The target is a bacterial triosephosphate isomerase, a glycolytic enzyme, or more exactly the portion of it with this sequence: MARRPLVMGNWKLNGSKAFTKELIEGLKAELANVNGCDVAIAPPVMYLAEAETALVGSKIVLGAQNVDVNVKGAFTGDISTEMLKDFGAKYIIIGHSERRTYHKESDEFIAKKFAALKKQV

The binder is a 125-residue nanobody that starts out as: QVQLVETGGGLVQAGGSLRLSCAASGRGASRAVMAWFRQAPGTEREFVALITWRGNTIYADSVKGRFVISRDNDKNMAYLQMNSLKSEDTAIYYCGADLSDGDEFIIDLDEFDYWGQGTQVTVSS

The two are predicted to dock like this:
Amino acid sequence: MARRPLVMGNWKLNGSKAFTKELIEGLKAELANVNGCDVAIAPPVMYLAEAETALVGSKIVLGAQNVDVNVKGAFTGDISTEMLKDFGAKYIIIGHSERRTYHKESDEFIAKKFAALKKQV
Amino acid sequence: QVQLVETGGGLVQAGGSLRLSCAASGRGASRAVMAWFRQAPGTEREFVALITWRGNTIYADSVKGRFVISRDNDKNMAYLQMNSLKSEDTAIYYCGADLSDGDEFIIDLDEFDYWGQGTQVTVSS
Repeated sequence: MARRPLVMGNWKLNGSKAFTKELIEGLKAELANVNGCDVAIAPPVMYLAEAETALVGSKIVLGAQNVDVNVKGAFTGDISTEMLKDFGAKYIIIGHSERRTYHKESDEFIAKKFAALKKQV
Repeated sequence: QVQLVETGGGLVQAGGSLRLSCAASGRGASRAVMAWFRQAPGTEREFVALITWRGNTIYADSVKGRFVISRDNDKNMAYLQMNSLKSEDTAIYYCGADLSDGDEFIIDLDEFDYWGQGTQVTVSS
């Protein structure tokens, strides 16, 4: 059958340690009885570790806002698919309009991200 | 819901060619990223190639220069032209698809949104 409906809360460029804790605790309380869809959040990469810890015991799923195409090596500053998986991300956003506009990500570049993510399927 | 049906598999001699087809039907199929994977007995499923709805292609290193992926958006078809086939290309070939919502994707790291049932390709020496 088709994939379950997914609601993704993309934080965009927002967050702090305090916000992460408060938002996730609130979501866990408000969504305790939600069963008709999957719910995910996509915090900035800086907060993935804290979000993963705070989500323990809930059905809320973790996502990430971006990924780089390279797997390892001499790519200072890059974040790989494997790093995001290591931090518990199940979903990754690619091709967001803000990245196309402000970071000039082309259709070709987004296809490379797609391939990098799916080579591990 | 999208449905995927692979066709075109078969037995072919090494050095030969074969063309696989993946027919996509259902809502949103025209905006699918379509991909081919393959799996030989006793191995994990291996990425072969993908094509976006805008025509961008990515290939696994093992097939670059020998395989060509293409699509016909009017028919919602993806094709895999496989040339210079080797015995190592023997596998079940699967078509997979993910749908966009506009120009962005929320990618499930564990699976495609949709998979076909696969078609066998056997390359004899």

The site has two main parts. One is a target strand running from Y91 to I94, which the binder's CDR3 pairs with through backbone hydrogen bonds. The other is a helical face spanning target D107 to K119, with A111, F114 and A115 lying among charged residues, and it meets all three CDRs and some framework. Numbering is sequential along each chain, so these are not Kabat or IMGT numbers.

Every structure and outcome here is computed, with no measured affinity behind it. Each variant is built on the running best, initially the starting design, and compared with it.

N56K, applied to this binder, yields a looser predicted binder of the target. In CDR2, N56 rests against target D107 and E108, whereas the lysine only grazes D107. A positive charge beside two acids looks attractive on paper, but no salt bridge forms, and the short amide probably just fits the space better. N56 stays.

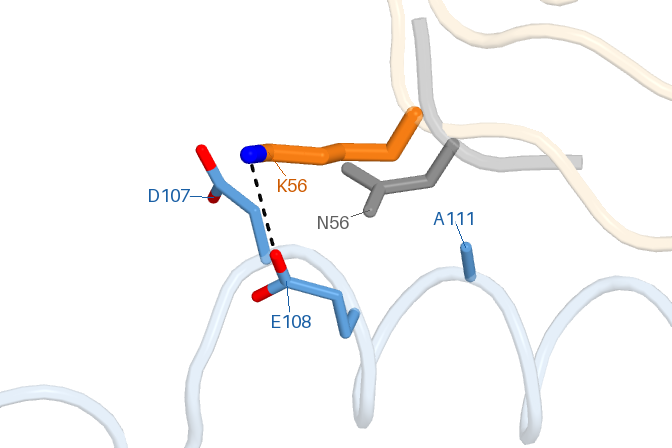
N56K near target D107, E108 and A111, with the old side chain in gray, the new one in orange and target residues in blue. These views use one predicted model apiece and draw its polar contacts as dashes; the text follows the consensus of the predictions, so the two can differ.

What happens to predicted binding with L50A is that it goes down sharply. The CDR2 leucine covers target F114 and A115, while alanine makes no lasting contact. Binder A35, F37 and F47 pick up contacts with F114, but that apparently cannot replace the leucine's hydrophobic bulk. The change is dropped.

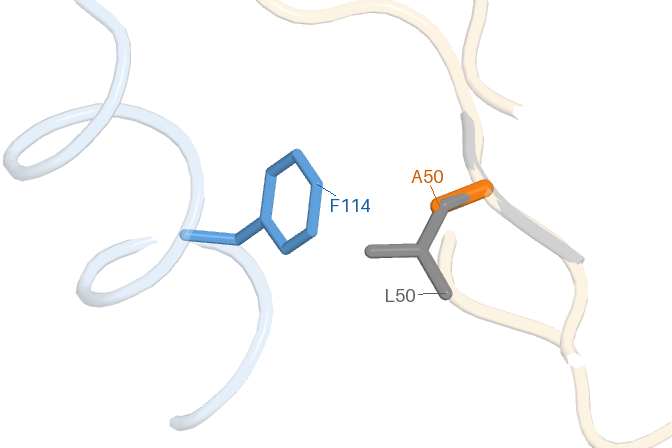
L50A beside target F114, with the old binder laid onto the new pose.

D113E is neutral for predicted binding. Late in CDR3, the aspartate lies against target R3 and forms a salt bridge with it, and the longer glutamate holds no steady contact at all. Since losing the bridge costs so little, it is likely a minor contributor, as ion pairs exposed to water often are. The starting design remains the running best.

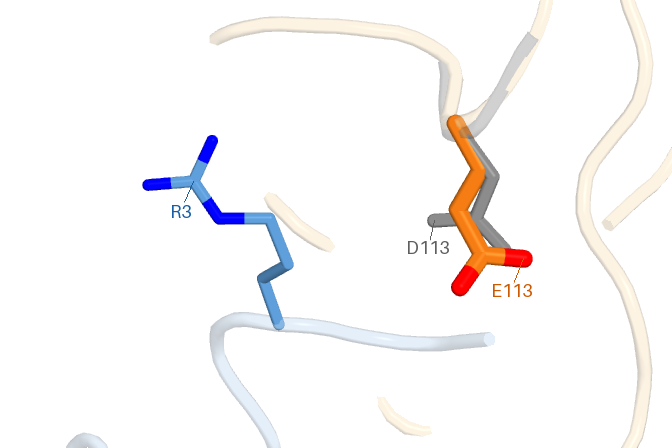
D113E next to target R3.

T52Y and F105Y, applied together, yield a tighter predicted binder. At CDR2 position 52, threonine touches target A111, and tyrosine reaches D107 and I110 instead. In CDR3, Y105 keeps the phenylalanine's backbone bond to target I94 and its contact with F114, though it no longer packs against I94. Elsewhere, binder R54 is no longer close to the like charge of target R100, and binder D110 gains a salt bridge with target K85. The credit cannot be divided between the changes, and both go into the new running best.

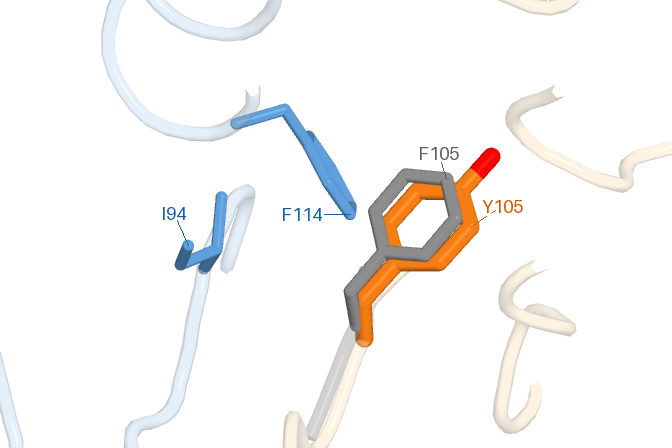
F105Y with target I94 and F114.

With D108V and L109G, predicted binding goes down a long way. Before, binder D108 pairs with target K90 and leans on Y91, while L109 nestles among target K85, A89, K90 and I92 and bonds to the K90 backbone. Afterwards, V108 takes the backbone bond to target I92 that binder I107 makes in the running best, G109 bonds to target K118, and binder Y105 loses its bond to I94. This looks like CDR3 slipping out of register along the strand. Either change could be responsible, and neither is kept.

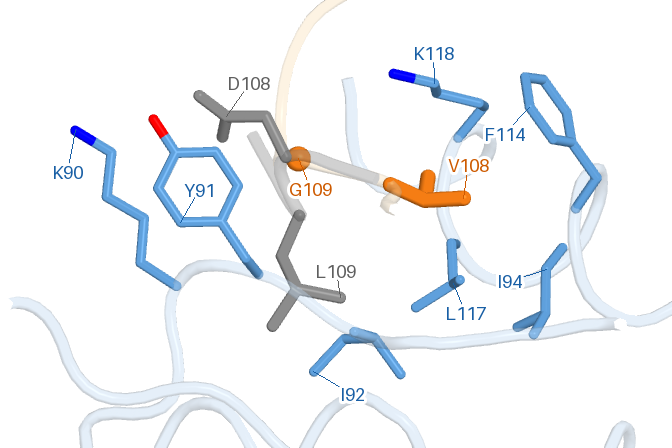
D108V and L109G among target K90, Y91, I92, I94, F114, L117 and K118.

Y52T with F112L is unfavorable for binding in the model. Threonine 52 returns to target A111, giving up D107 and I110, and binder R54 is again near target R100. In CDR3, residue 112 touches target K118 as either phenylalanine or leucine. The contacts suggest that the reversion undoes part of the earlier gain, but a cost from F112L cannot be excluded. Both are discarded.

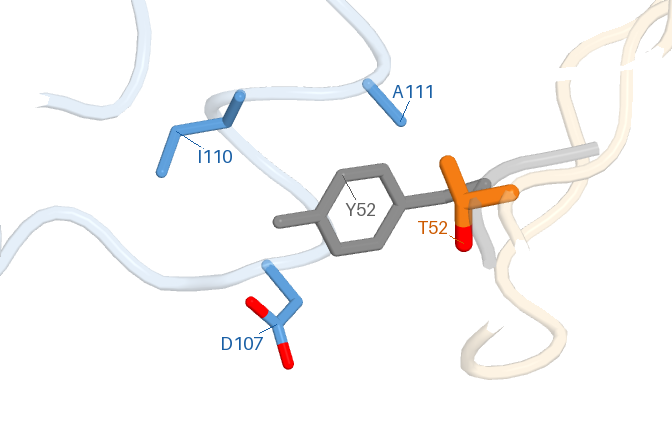
Y52T alongside target D107, I110 and A111.

D103W yields a binder that is expected to be much looser. This CDR3 position hydrogen bonds to target R100 through its backbone with either side chain, so the large indole adds no contact of its own. Other contacts reshuffle: binder Y52 gains target R100 and A111, while binder I58 loses A111 and I107 loses its packing with target I92. These mixed shifts don't explain so large a drop. D103 stays.

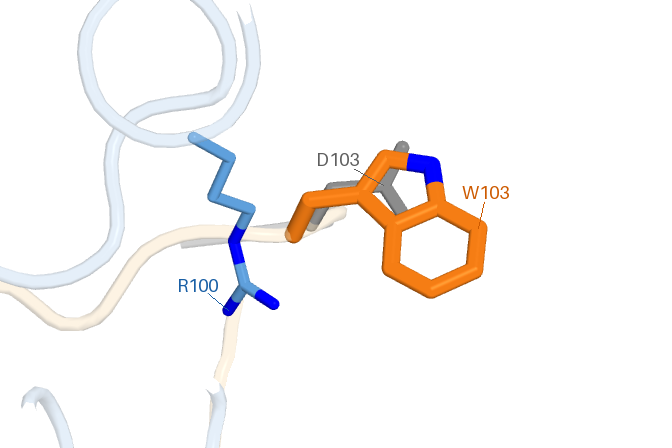
D103W beside target R100.

What happens with Y52G and Y105I is that predicted binding falls steeply. The pair removes the ring lying on target D107 and I110 along with the ring on target F114. No reliable pose emerges, so there are no new contacts to read. Losing two aromatics at once plausibly leaves too little to seat the binder, and the running best keeps both tyrosines.

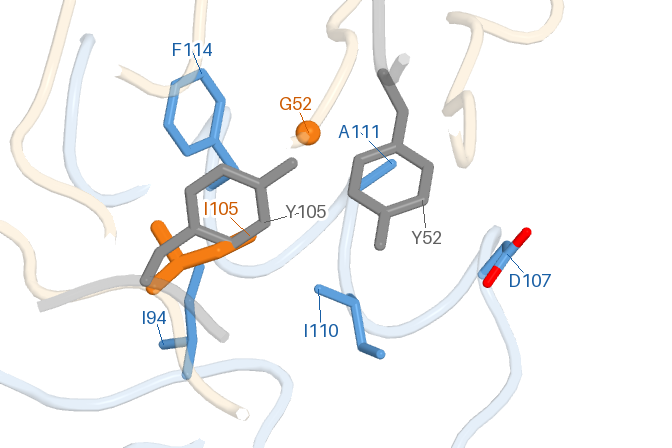
Y105I and Y52G with target I94, D107, I110, A111 and F114.

L50A combined with D98N is predicted to be strongly unfavorable for binding. In the running best, L50 sits against target F114, and D98, at the start of CDR3, forms a salt bridge with target K118 that a neutral asparagine cannot make. Again the binder cannot be placed with confidence. L50A is already very costly alone in the starting design, so this rejected pair says little about D98N.

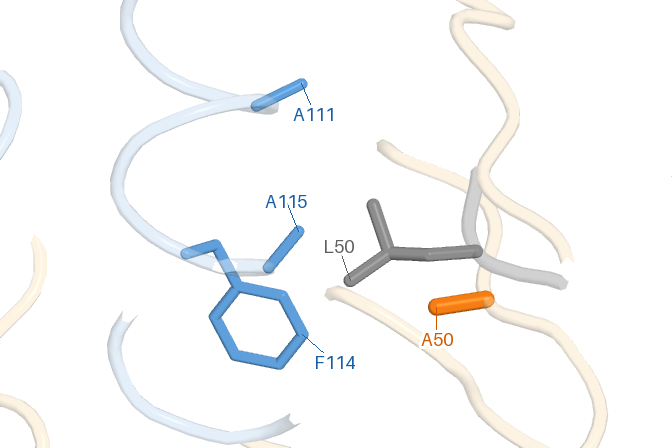
L50A near target A111, F114 and A115.

I58L, applied to this binder, yields a far looser binder in the prediction. The CDR2 isoleucine spans target A111, K112 and A115, and leucine holds only the first two. Binder L50 picks up A115, but Y52 loses target I110 and Y105 loses target F114. The two side chains are isomers, so the likely issue is shape, with the beta-branched one fitting this helix better. I58 is retained.

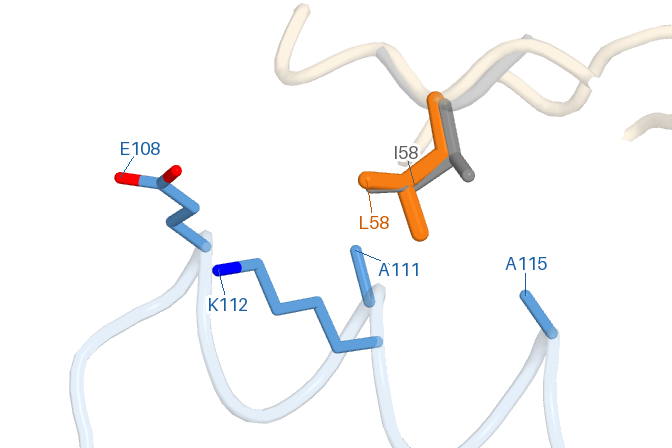
I58L against target E108, A111, K112 and A115.

With D98V and I106D, computed binding goes down heavily. V98 touches target F114 but gives up the salt bridge to K118. In the middle of CDR3, I106 lies against target M8 and Y91 and bonds to R3 through its backbone, whereas aspartate only brushes R3, L6, M8 and I92. One change removes an ion pair and the other puts a charge on a mostly hydrophobic patch, so either could account for the loss. Neither is carried forward.

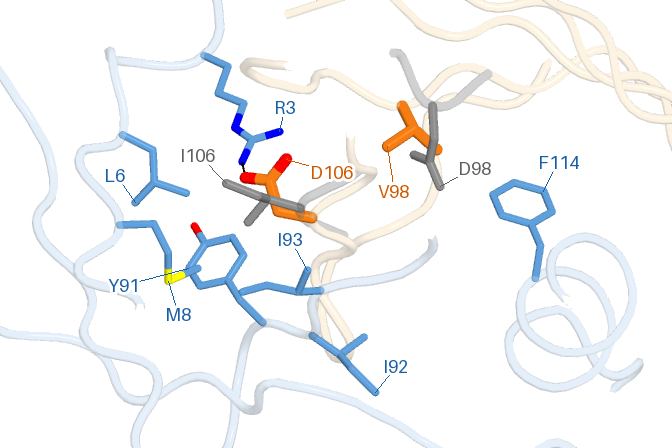
I106D and D98V with target R3, L6, M8, Y91, I92, I93 and F114.

L109V is neutral for modelled binding. Valine keeps the backbone bond to target K90 and the contacts with K85, K90 and I92, and it trades A89 for L117. This spot seems to accept a somewhat smaller aliphatic side chain while the backbone stays paired. With no clear gain, the running best keeps leucine.

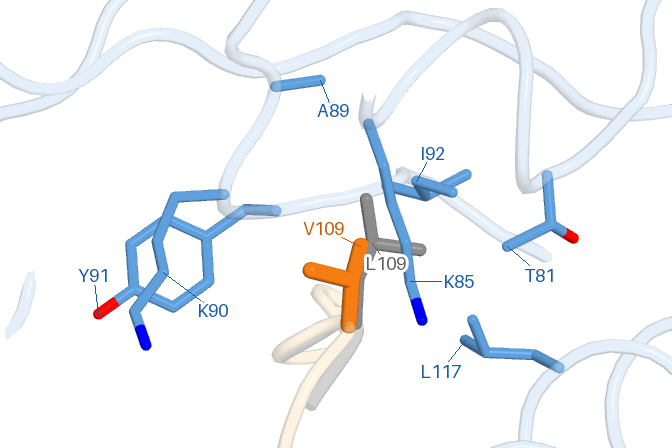
L109V among target T81, K85, A89, K90, Y91, I92 and L117.

D108P yields a tighter predicted binder of the target. Proline keeps the aspartate's contact with target Y91 and forfeits its salt bridge to K90. Next door, binder L109 now also reaches target L84, and farther off Y52 hydrogen bonds to target R100 and Q1 touches target A2. Proline restricts the backbone, so a reasonable inference is that it holds CDR3 in a shape suited to the strand, outweighing the lost charge pair. This becomes the running best.

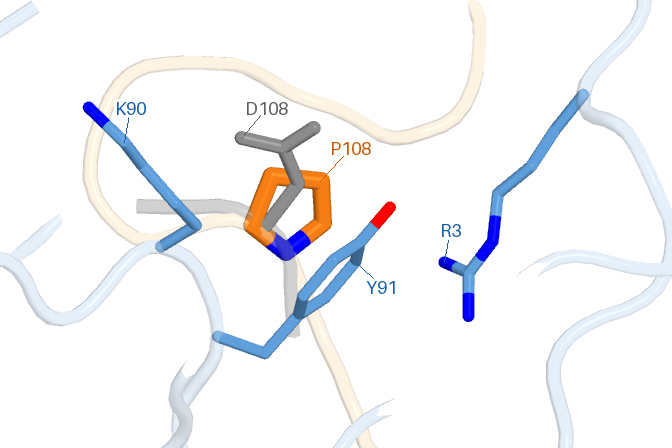
D108P near target R3, K90 and Y91.

What happens to predicted binding with Y105Q is that it drops a great deal. Glutamine preserves both the backbone bond to target I94 and the contact with F114, so its own partners don't explain the result. Nearby, binder D98 loses F114 and I107 stops packing against target I92, although Y52 gains F114. Perhaps a flexible polar chain supports this hydrophobic cluster less well than an aromatic ring. Y105 stays.

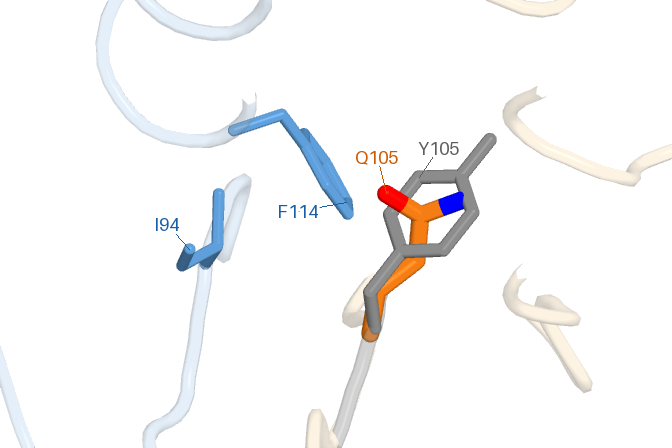
Y105Q beside target I94 and F114.

N56L is unfavorable for predicted binding. Asparagine touches both target D107 and E108, while leucine keeps only E108, and the other contacts hold steady. Lysine also loses part of this footprint, which suggests that the acidic end of the helix suits a compact polar residue. The change is not kept.

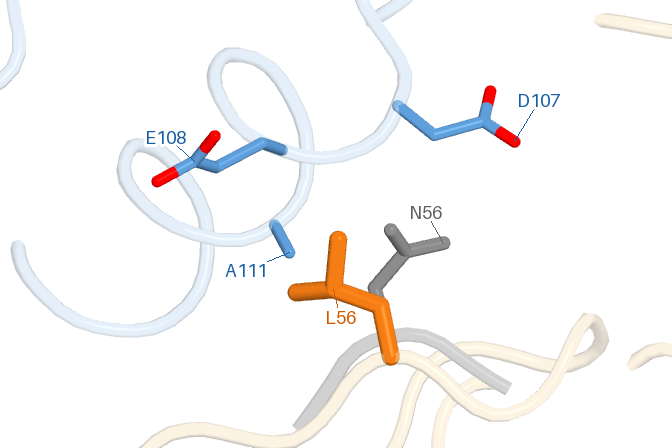
N56L next to target D107, E108 and A111.

Y52H, applied to the running best, yields a much looser predicted binder. Tyrosine hydrogen bonds to target R100 and lies across D107 and I110, but histidine finds no stable partner. The pose shifts too, with binder framework F47 leaving target K119 for A111, F114 and A115. The shorter ring probably cannot span the same gap, and the change is rejected.

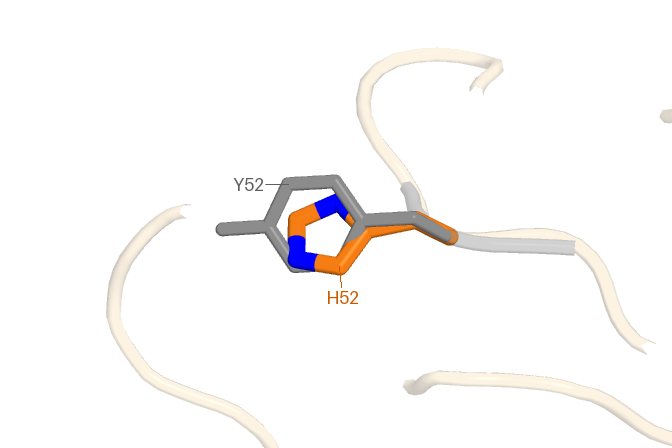
Y52H with the old binder laid onto the new pose and no target residue close enough to be drawn.

The best design overall carries T52Y, F105Y and D108P. It is predicted to bind better than the start, and its interface is modelled with confidence. Its sequence is: QVQLVETGGGLVQAGGSLRLSCAASGRGASRAVMAWFRQAPGTEREFVALIYWRGNTIYADSVKGRFVISRDNDKNMAYLQMNSLKSEDTAIYYCGADLSDGDEYIIPLDEFDYWGQGTQVTVSS

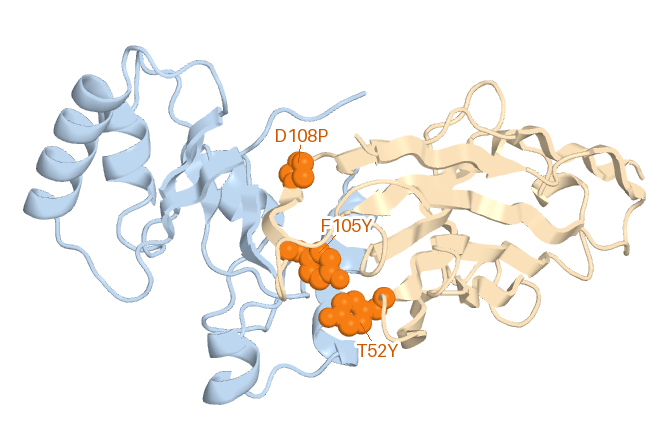
The final complex, with the target in pale blue, the binder in pale orange and the side chains from T52Y, F105Y and D108P as orange spheres.

What the predictions favor on the strand side is a CDR3 held in register, with the backbones of binder 105, 107 and 109 bonded to target I94, I92 and K90. The preferred side chains there are an aromatic at 105 against target F114, proline at 108 against Y91, and leucine or valine at 109. The best design also keeps hydrophobic I106 on target M8 and Y91, and I107 on I92, I94 and F114, though neither is tested alone.

On the helix side, the predictions favor leucine at binder 50 over target F114, tyrosine at 52 reaching R100, D107 and I110, a small polar asparagine at 56, and isoleucine at 58 across A111, K112 and A115. The salt bridges from binder 108 and 113 appear dispensable, while the one from D98 to target K118 is sensible to retain, since it is only removed alongside other changes. The things to avoid are shrinking 50 or 52, putting lysine or leucine at 56, moving the branch point at 58, placing tryptophan at 103, removing the ring at 105, and disturbing the pairing of CDR3 with the strand.